The target is a glycosyltransferase family A protein from Enterobacteriaceae, possibly a single domain of it.

Target sequence: MISVIMCINKYDSYVMPAINSILNQTYKKYELIIVANGNEASDIARVLKNNIKQTENVNIIETNIGQLAFSLNLAISKAKYDIIARMDSDDIALPNRLQKQIKYLIDNELG

The site combined helix residues Y14, M16, P17, N20, S21, D43, R46, V47 and N50 with loop residues Y11, D12, S13, E40, N51, D90 and I92. The binder was an antibody Fv.

Starting design: VH: QVQLQQSGTELVMPGASVKMSCKASGYTFTRPIMHWVKQRPGQGLEWIGSIFPLNGYISHNEKFKGKATLTVDESSSTAYMQLSSLTSEDSAVYFCSRNDKRQPVMAYWGQGTSVTVSS VL: DIVLTQSPAILSVSPGERVSFSCRASQNVHKFLHWYQQRTNESPRLIIKYAKDLVSGIPSRFSGSGSGTDFTLSINSVESEDIADYYCQQSFNQSYTFGGGTKLELK

Co-folded model of the target and the binder:
Amino acid sequence: MISVIMCINKYDSYVMPAINSILNQTYKKYELIIVANGNEASDIARVLKNNIKQTENVNIIETNIGQLAFSLNLAISKAKYDIIARMDSDDIALPNRLQKQIKYLIDNELG
Amino acid sequence: QVQLQQSGTELVMPGASVKMSCKASGYTFTRPIMHWVKQRPGQGLEWIGSIFPLNGYISHNEKFKGKATLTVDESSSTAYMQLSSLTSEDSAVYFCSRNDKRQPVMAYWGQGTSVTVSS
Amino acid sequence: DIVLTQSPAILSVSPGERVSFSCRASQNVHKFLHWYQQRTNESPRLIIKYAKDLVSGIPSRFSGSGSGTDFTLSINSVESEDIADYYCQQSFNQSYTFGGGTKLELK
């Protein structure tokens, strides 16, 4: 089980491709926590809620605080799983990325 | 200077396929999203879909899934659209257009490719 | 899909007059509404982004206003080069849509 966290301070044309690359992962035992932060947080959250169809394992959090470190800590504080994977808003994940990440952690005895 | 040079006019038979090109220059081809837009004679603009050249990620208007296939060739900085199973409804001008950098707005446009499906 | 309704279909004005173009969205698109100009036998040209942000190189006689569901494009003193079709387009939904267009003519 993996908590994927993504922080977004500006909505742009890469954001939805990045999110969809996570939603289409072959490894299905995950949650996605998205923190929209800063002056545009409300606009970002509105666009995401309109365009993300899959809602059961996706959580969208808004904050007016624009600092990346704060947003990352906020996302981690809401994570329900011990394994945290960070995804940047312009990063396009390969279909098996999460499956490879969990296998790496198991093989290296992280506990 | 950004330029989008589209391929020439196509006259085609019903039931055939056509593949048109949009050659990009004056920018780094892989980052801005490329769009395709349809305009039938005397009608407005209709968004077909887009492709992210960096990884080939495609968004389609549902109406055009199965009709339009979007691809890119990074080495030649060229985007392609293939239309299949052509009918008279497919007779139109087809534009390629590029985002304004990362903004989801169609800021740069090719000159259009006219497709006529013979009746 | 989000339907954009443009009215009127045709605007006929004299040079120097002020003109306004209406675009109504079937649902709230917030600021994610953009305007394009298309002259006869030309490609569309982006003129306004995010409802009211004038694109670099577009004459200042053009302006945009509105948010949510009701949007207006205005030309404060029409010139002959402004004769074109005008389209609104939303990017709030990933399935982009255009309005049906408004044709601007000179009397």
């Amino acid at each position: 089980m993996i908590s994927v966290i993504m922080c977004i301070n500006k909505y742009d044309s890469y954001v939805m491709p990045a999110i969809n690359s996570i939603l289409n992962q072959t490894y299905k035992k995950y949650e996605l926590i998205i923190v929209a932060n800063g002056n545009e947080a409300s606009d970002i959250a509105r666009v995401l809620k309109n365009n993300i169809k899959q809602t059961e394992n996706v959580n969208i959090i808004e904050t007016n605080i624009g600092q990346l470190a704060f947003s990352l800590n906020l996302a981690i504080s809401k994570a329900k799983y011990d394994i945290i994977a960070r995804m940047d808003s312009d990063d396009i994940a390969l279909p098996n990325r999460l499956q490879k990440q969990i296998k790496y952690l198991i093989d290296n005895e992280l506990g | 200077q950004v330029q989008l040079q589209q391929s020439g006019t196509e006259l085609v038979m019903p039931g055939a396929s056509v593949k048109m090109s949009c050659k990009a220059s004056g920018y780094t081809f892989t980052r801005p999203i490329m769009h395709w837009v349809k305009q039938r004679p005397g009608q407005g603009l209709e968004w077909i879909g887009s492709i992210f050249p960096l990884n080939g990620y495609i968004s389609h208007n549902e109406k055009f899934k199965g009709k339009a296939t979007l691809t890119v060739d990074e080495s030649s900085s060229t985007a392609y659209m293939q239309l299949s199973s052509l009918t008279s409804e497919d007779s139109a001008v087809y534009f390629c257009s590029r985002n304004d950098k990362r903004q989801p707005v169609m800021a740069y446009w090719g000159q259009g490719t006219s497709v006529t499906v013979s009746s | 899909d989000i339907v954009l309704t443009q009215s009127p279909a045709i605007l006929s004005v004299s040079p120097g007059e002020r003109v306004s173009f209406s675009c109504r969205a079937s649902q709230n698109v917030h600021k994610f509404l953009h305007w394009y100009q298309q002259r006869t036998n030309e490609s569309p040209r982006l003129i306004i982004k995010y409802a009211k942000d004038l694109v670099s190189g577009i004459p200042s006689r053009f302006s945009g206003s509105g948010s949510g569901t009701d949007f207006t494009l205005s030309i404060n003193s029409v010139e002959s080069e402004d004769i074109a079709d005008y389209y609104c387009q939303q990017s709030f939904n990933q399935s982009y849509t255009f309005g049906g267009g408004t044709k601007l003519e000179l009397k």

Heavy and light chain residues carry the prefixes H: and L:, target residues carry none, and numbering is sequential along each chain. Every structure and effect described here came from computational prediction, and none was measured. Each mutant was built on, and compared with, the working design, the strongest up to that point.

## Mutant 1

L:F92M + L:N93D was predicted to be neutral. In CDR-L3, L:F92 had rested against R46, V47 and N50, with a backbone hydrogen bond to N51. Methionine kept all but the R46 contact, suggesting that a flexible nonpolar chain could stand in for the ring. L:D93 remained peripheral. Elsewhere, H:R31 gained a salt bridge to D90, while H:Y57 and L:Q94 lost hydrogen bonds to N20 and Y11. The starting design was retained.

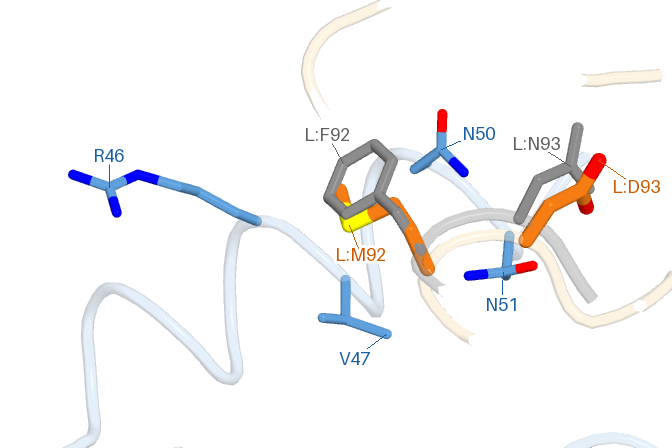
L:F92M + L:N93D beside R46, V47, N50 and N51, with old side chains gray, new ones orange and target residues blue. In every panel, a dashed line is a polar contact in that particular model; the text counts only contacts that most of the models share.

## Mutant 2

For H:Y57W + H:R102F + L:F92T, the predicted effect was strongly negative. H:Y57 in CDR-H2 had lain against P17 and hydrogen-bonded to N20, and H:R102 in CDR-H3 had formed salt bridges with D12 and D90. Phenylalanine cannot pair with those acids, and threonine is much smaller than L:F92. The mutant could not be placed reliably, however, and no single cause could be assigned.

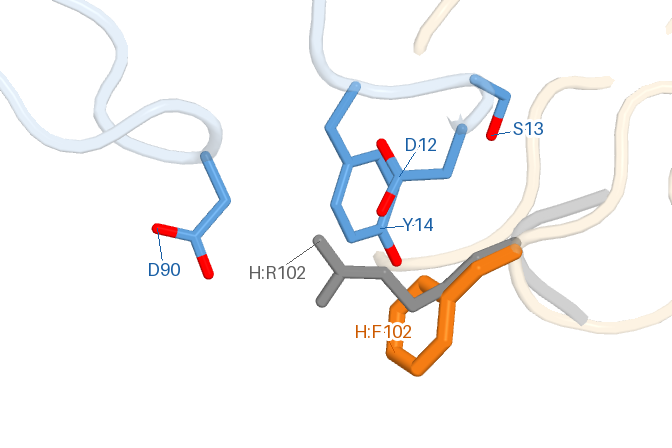
H:R102F laid onto the earlier design's pose, near D12, S13, Y14 and D90.

## Mutant 3

H:N55Q was predicted to be neutral and was not kept. The longer amide in CDR-H2 leaned on I92 as asparagine had, so the extra methylene seemed to be tolerated. L:Q94 lost its hydrogen bond to Y11.

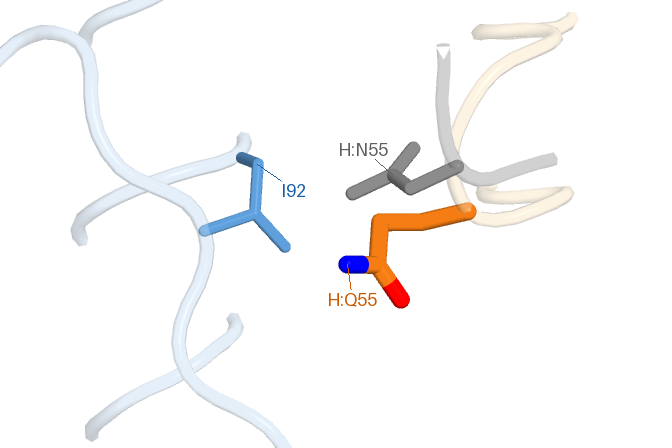
H:N55Q next to I92.

## Mutant 4

H:F52Y left predicted binding essentially unchanged and was set aside. Either ring in CDR-H2 sat against Y14 and I92, and the added hydroxyl found no target partner. The loss of contacts from H:R31 to Y14 and from H:I33 to S13 had no evident cost.

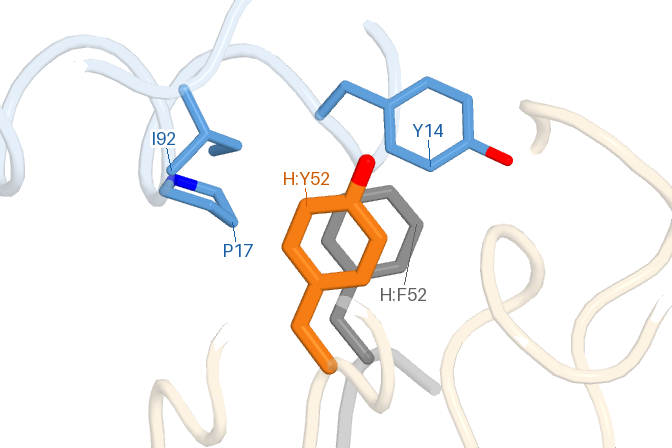
H:F52Y with Y14, P17 and I92.

## Mutant 5

L:F92H was predicted to bind worse. No dependable pose emerged, so the new contacts were unknown. Histidine is smaller and more polar than phenylalanine, and plausibly made a poorer cover for V47 and the nonpolar stem of R46.

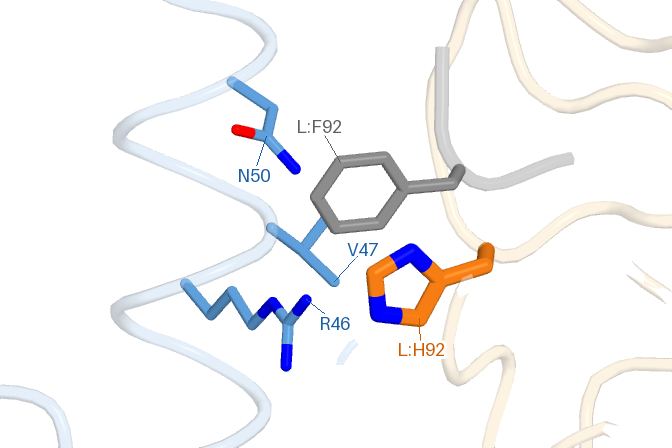
L:F92H near R46, V47 and N50.

## Mutant 6

H:I33L + H:F52V + H:P104S + L:F92L was predicted to be highly deleterious. H:I33 had touched S13, whereas H:P104 had no consistent contact. Shrinking both phenylalanines may have weakened the packing at Y14 and I92 and at V47, but with an uncertain pose and several mutations this remained an inference.

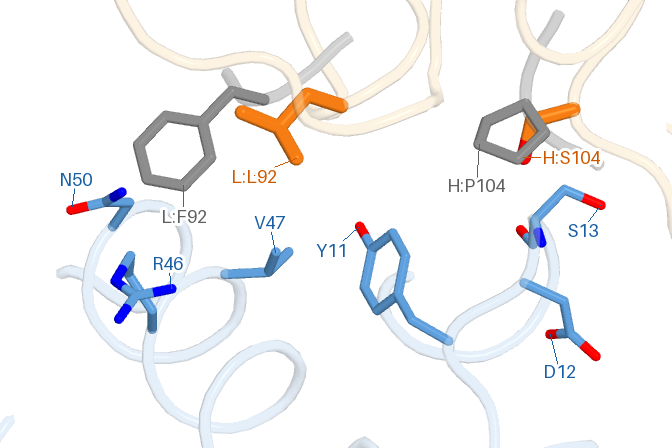
L:F92L and H:P104S with Y11, D12, S13, R46, V47 and N50.

## Mutant 7

The predicted effect of L:H30G was positive, and this mutant became the working design. The CDR-L1 histidine had lain against R46, which glycine only grazed. Nearby L:N28 now contacted R46 and hydrogen-bonded to it through both backbone and side chain. Removing the ring probably gave the loop room or flexibility to present a better partner to the arginine.

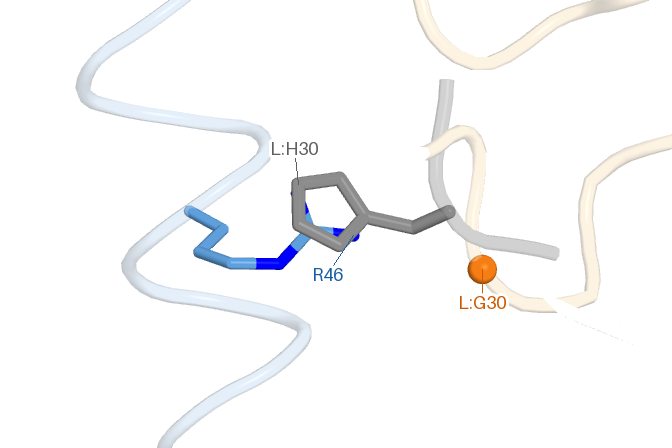
L:H30G beside R46.

## Mutant 8

H:Y57Q + H:R102V + L:F92Q was predicted to be deleterious. H:Q57 preserved the contacts with P17 and N20, and L:Q92 added hydrogen bonds to R46 while losing contact with N50. H:V102 kept the backbone bonds to S13 but gave up the salt bridges to D12 and D90. The missing charge was a likely contributor, although it was not isolated.

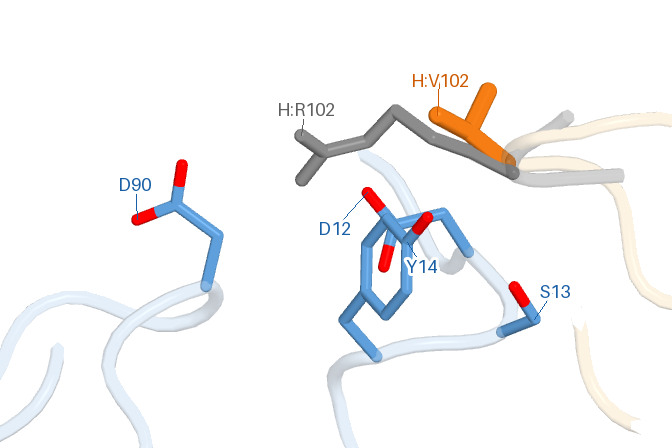
H:R102V among D12, S13, Y14 and D90.

## Mutant 9

H:N55Q + L:N93S was predicted to bind better, and both mutations were carried forward. H:Q55 still met I92, L:S93 only brushed N50 and N51 as before, and H:L54 lost its contact with I92. These contacts did not explain the gain. H:N55Q alone had been neutral, which hinted at the serine or the combination, but that comparison predated L:H30G.

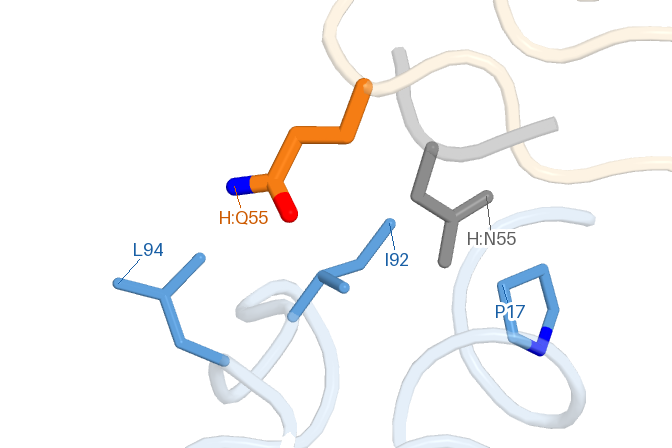
H:N55Q with P17, I92 and L94 of the target.

## Mutant 10

H:R31K + H:P104I + L:Q94E was predicted to be beneficial and became the working design. In CDR-H3, proline had hardly reached S13, whereas H:I104 fitted against Y11, D12 and S13. This added packing was a plausible, though unisolated, source of the gain. L:E94 kept the glutamine's contacts with M16 and N51. In CDR-H1, H:K31 lost the backbone bond to Y14 in this model, and H:N99 lost its bond to S13.

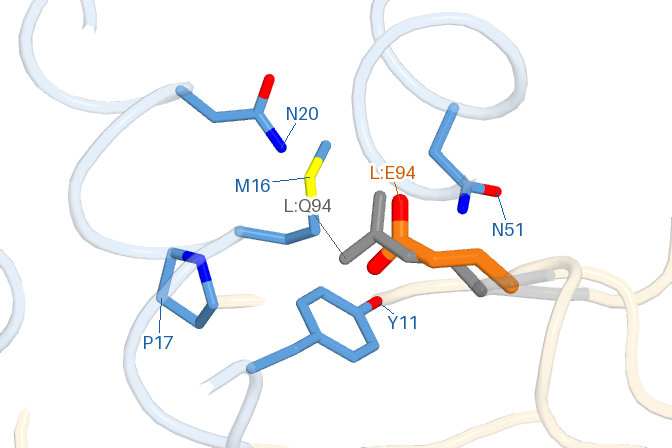
L:Q94E with Y11, M16, P17, N20 and N51.

## Mutant 11

H:R102H + L:S93Q was predicted to bind much worse. Histidine retained the backbone bonds to S13 and added a hydrogen bond to Y14, but the salt bridges to D12 and D90 disappeared. Being shorter and mostly uncharged, it probably could not satisfy the acidic pair, in line with the other replacements of H:R102. L:Q93 moved against N50 and L:E94 lost packing with N51, so the light chain may also have contributed.

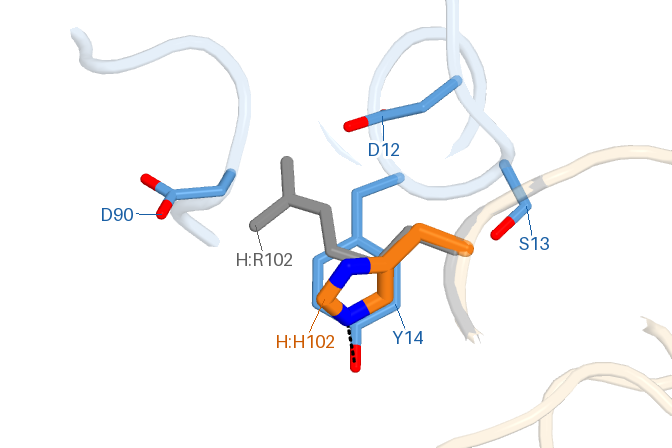
H:R102H among D12, S13, Y14 and D90.

## Mutant 12

For H:P32H + H:I33T + L:S95A + L:Y96L, the predicted effect was positive, and all were adopted. H:T33 had less contact with S13 than isoleucine had, and the other mutated positions had no persistent target contact before or after. H:Y57 gained contact with M16. An indirect adjustment of the loops was possible, but the contacts did not reveal which mutation mattered.

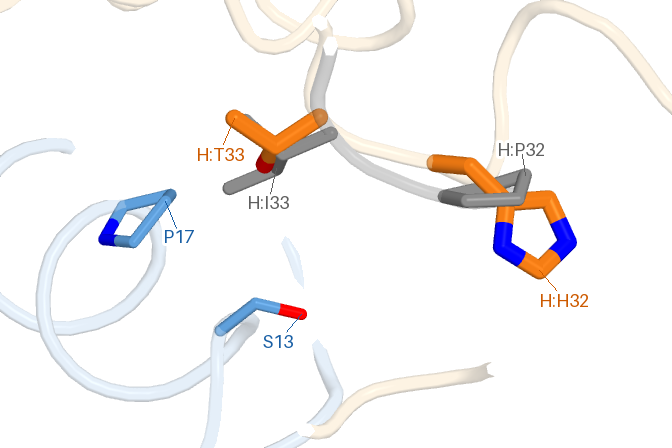
H:I33T and H:P32H near S13 and P17.

## Mutant 13

H:K101G + L:V55M was predicted to be neutral, leaving the working design unchanged. Glycine removed only a glancing contact with S13, and L:V55 in CDR-L2 was outside the interface, as was its replacement. Unlike the neighboring arginine, this CDR-H3 lysine appeared dispensable.

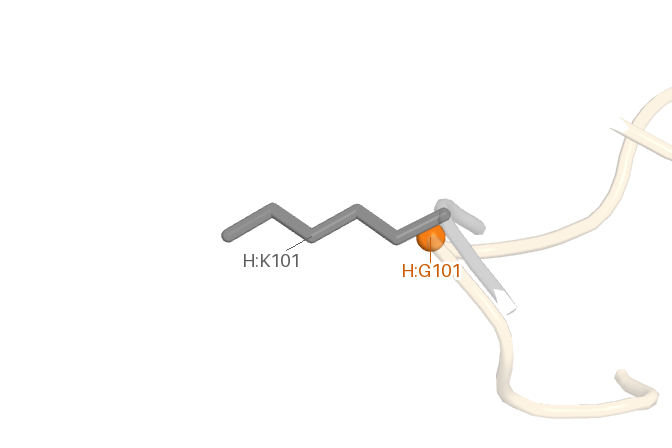
H:K101G, with no target residue close enough to be drawn.

## Mutant 14

H:Y57S + L:F92Y had a large negative predicted effect. Serine abandoned M16 and N20, including the hydrogen bond, and scarcely reached P17. L:Y92 kept the phenylalanine's contacts and added a hydrogen bond to the R46 backbone, although L:N28 lost its packing there. The contacts pointed mainly to the shortened H:Y57, without excluding a cost from the new hydroxyl.

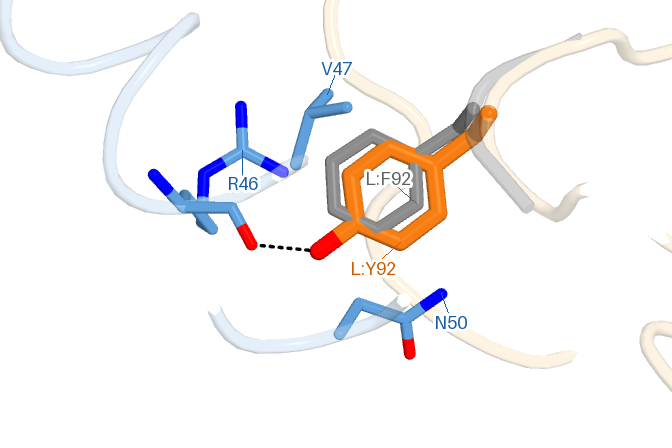
L:F92Y against R46, V47 and N50.

## Mutant 15

H:Q103E + L:V55M made no appreciable difference to predicted binding and was not adopted. The CDR-H3 glutamate formed a salt bridge with K10 where glutamine had made no lasting contact, and L:M55 stayed clear of the target. An ion pair at the rim may gain little because water competes for both charges.

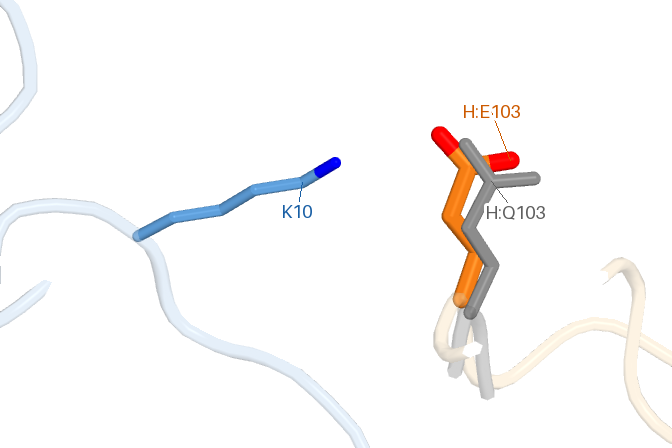
H:Q103E beside K10.

## Mutant 16

H:D100Y + H:Q103E + L:V55M was predicted to be neutral and was not kept. Neither aspartate nor tyrosine at this CDR-H3 position engaged the target consistently, and nor did L:M55. H:E103 now only skimmed K10, suggesting that their salt bridge was fragile.

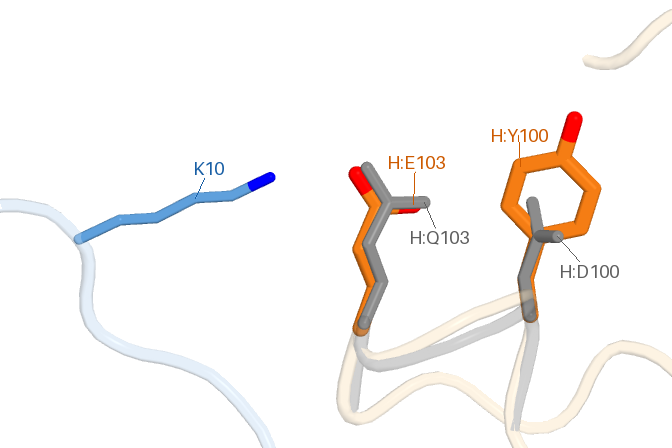
H:Q103E and H:D100Y with K10.

## The resulting design

Mutant 12 was the best design overall, with a confidently modelled interface and much better predicted binding than the start. It carried H:R31K + H:P32H + H:I33T + H:N55Q + H:P104I and L:H30G + L:N93S + L:Q94E + L:S95A + L:Y96L.

Final design: VH: QVQLQQSGTELVMPGASVKMSCKASGYTFTKHTMHWVKQRPGQGLEWIGSIFPLQGYISHNEKFKGKATLTVDESSSTAYMQLSSLTSEDSAVYFCSRNDKRQIVMAYWGQGTSVTVSS VL: DIVLTQSPAILSVSPGERVSFSCRASQNVGKFLHWYQQRTNESPRLIIKYAKDLVSGIPSRFSGSGSGTDFTLSINSVESEDIADYYCQQSFSEALTFGGGTKLELK

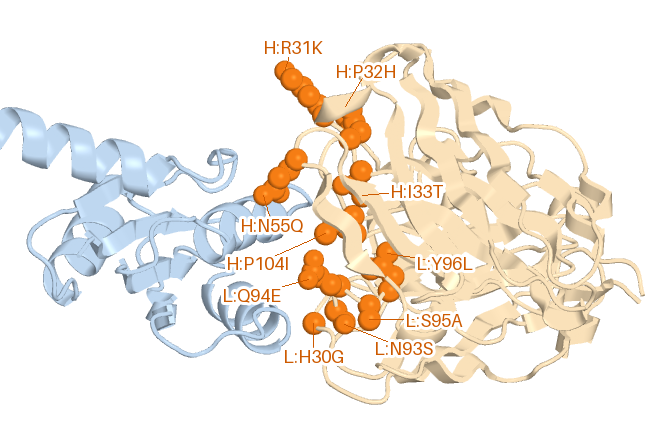
The whole final complex, with the target pale blue, the binder pale orange and side chains that differ from the start as orange spheres.

## What the target wanted

The predictions favored a long, positively charged side chain at H:R102, pairing with D12 and D90 while its backbone bonded to S13. Beside it, nonpolar H:I104 covered Y11, D12 and S13. In CDR-H2, they favored an aromatic ring at H:F52 against Y14, P17 and I92, with tyrosine tolerated. H:Y57 supplied both packing against M16 and P17 and a hydrogen bond to N20, and H:Q55 bonded to the P17 backbone in the final model.

On the light chain, the predictions favored a large nonpolar side chain at L:F92 over R46, V47 and N50, with methionine tolerated in the one pairing tried. Glycine at L:G30 let L:N28 engage R46. L:F32 against Y11 and V47, L:E94 against M16 and N51, and a salt bridge from L:K31 to E40 rounded out this side.

The models argued against histidine in place of L:F92. They also disfavored removing the charge of H:R102, cutting H:Y57 down to serine and shrinking the interface phenylalanines, although these changes were only tried in combinations. An added charge near K10 brought no predicted benefit, and new hydrogen bonds did not rescue mutants that had lost central packing or salt bridges.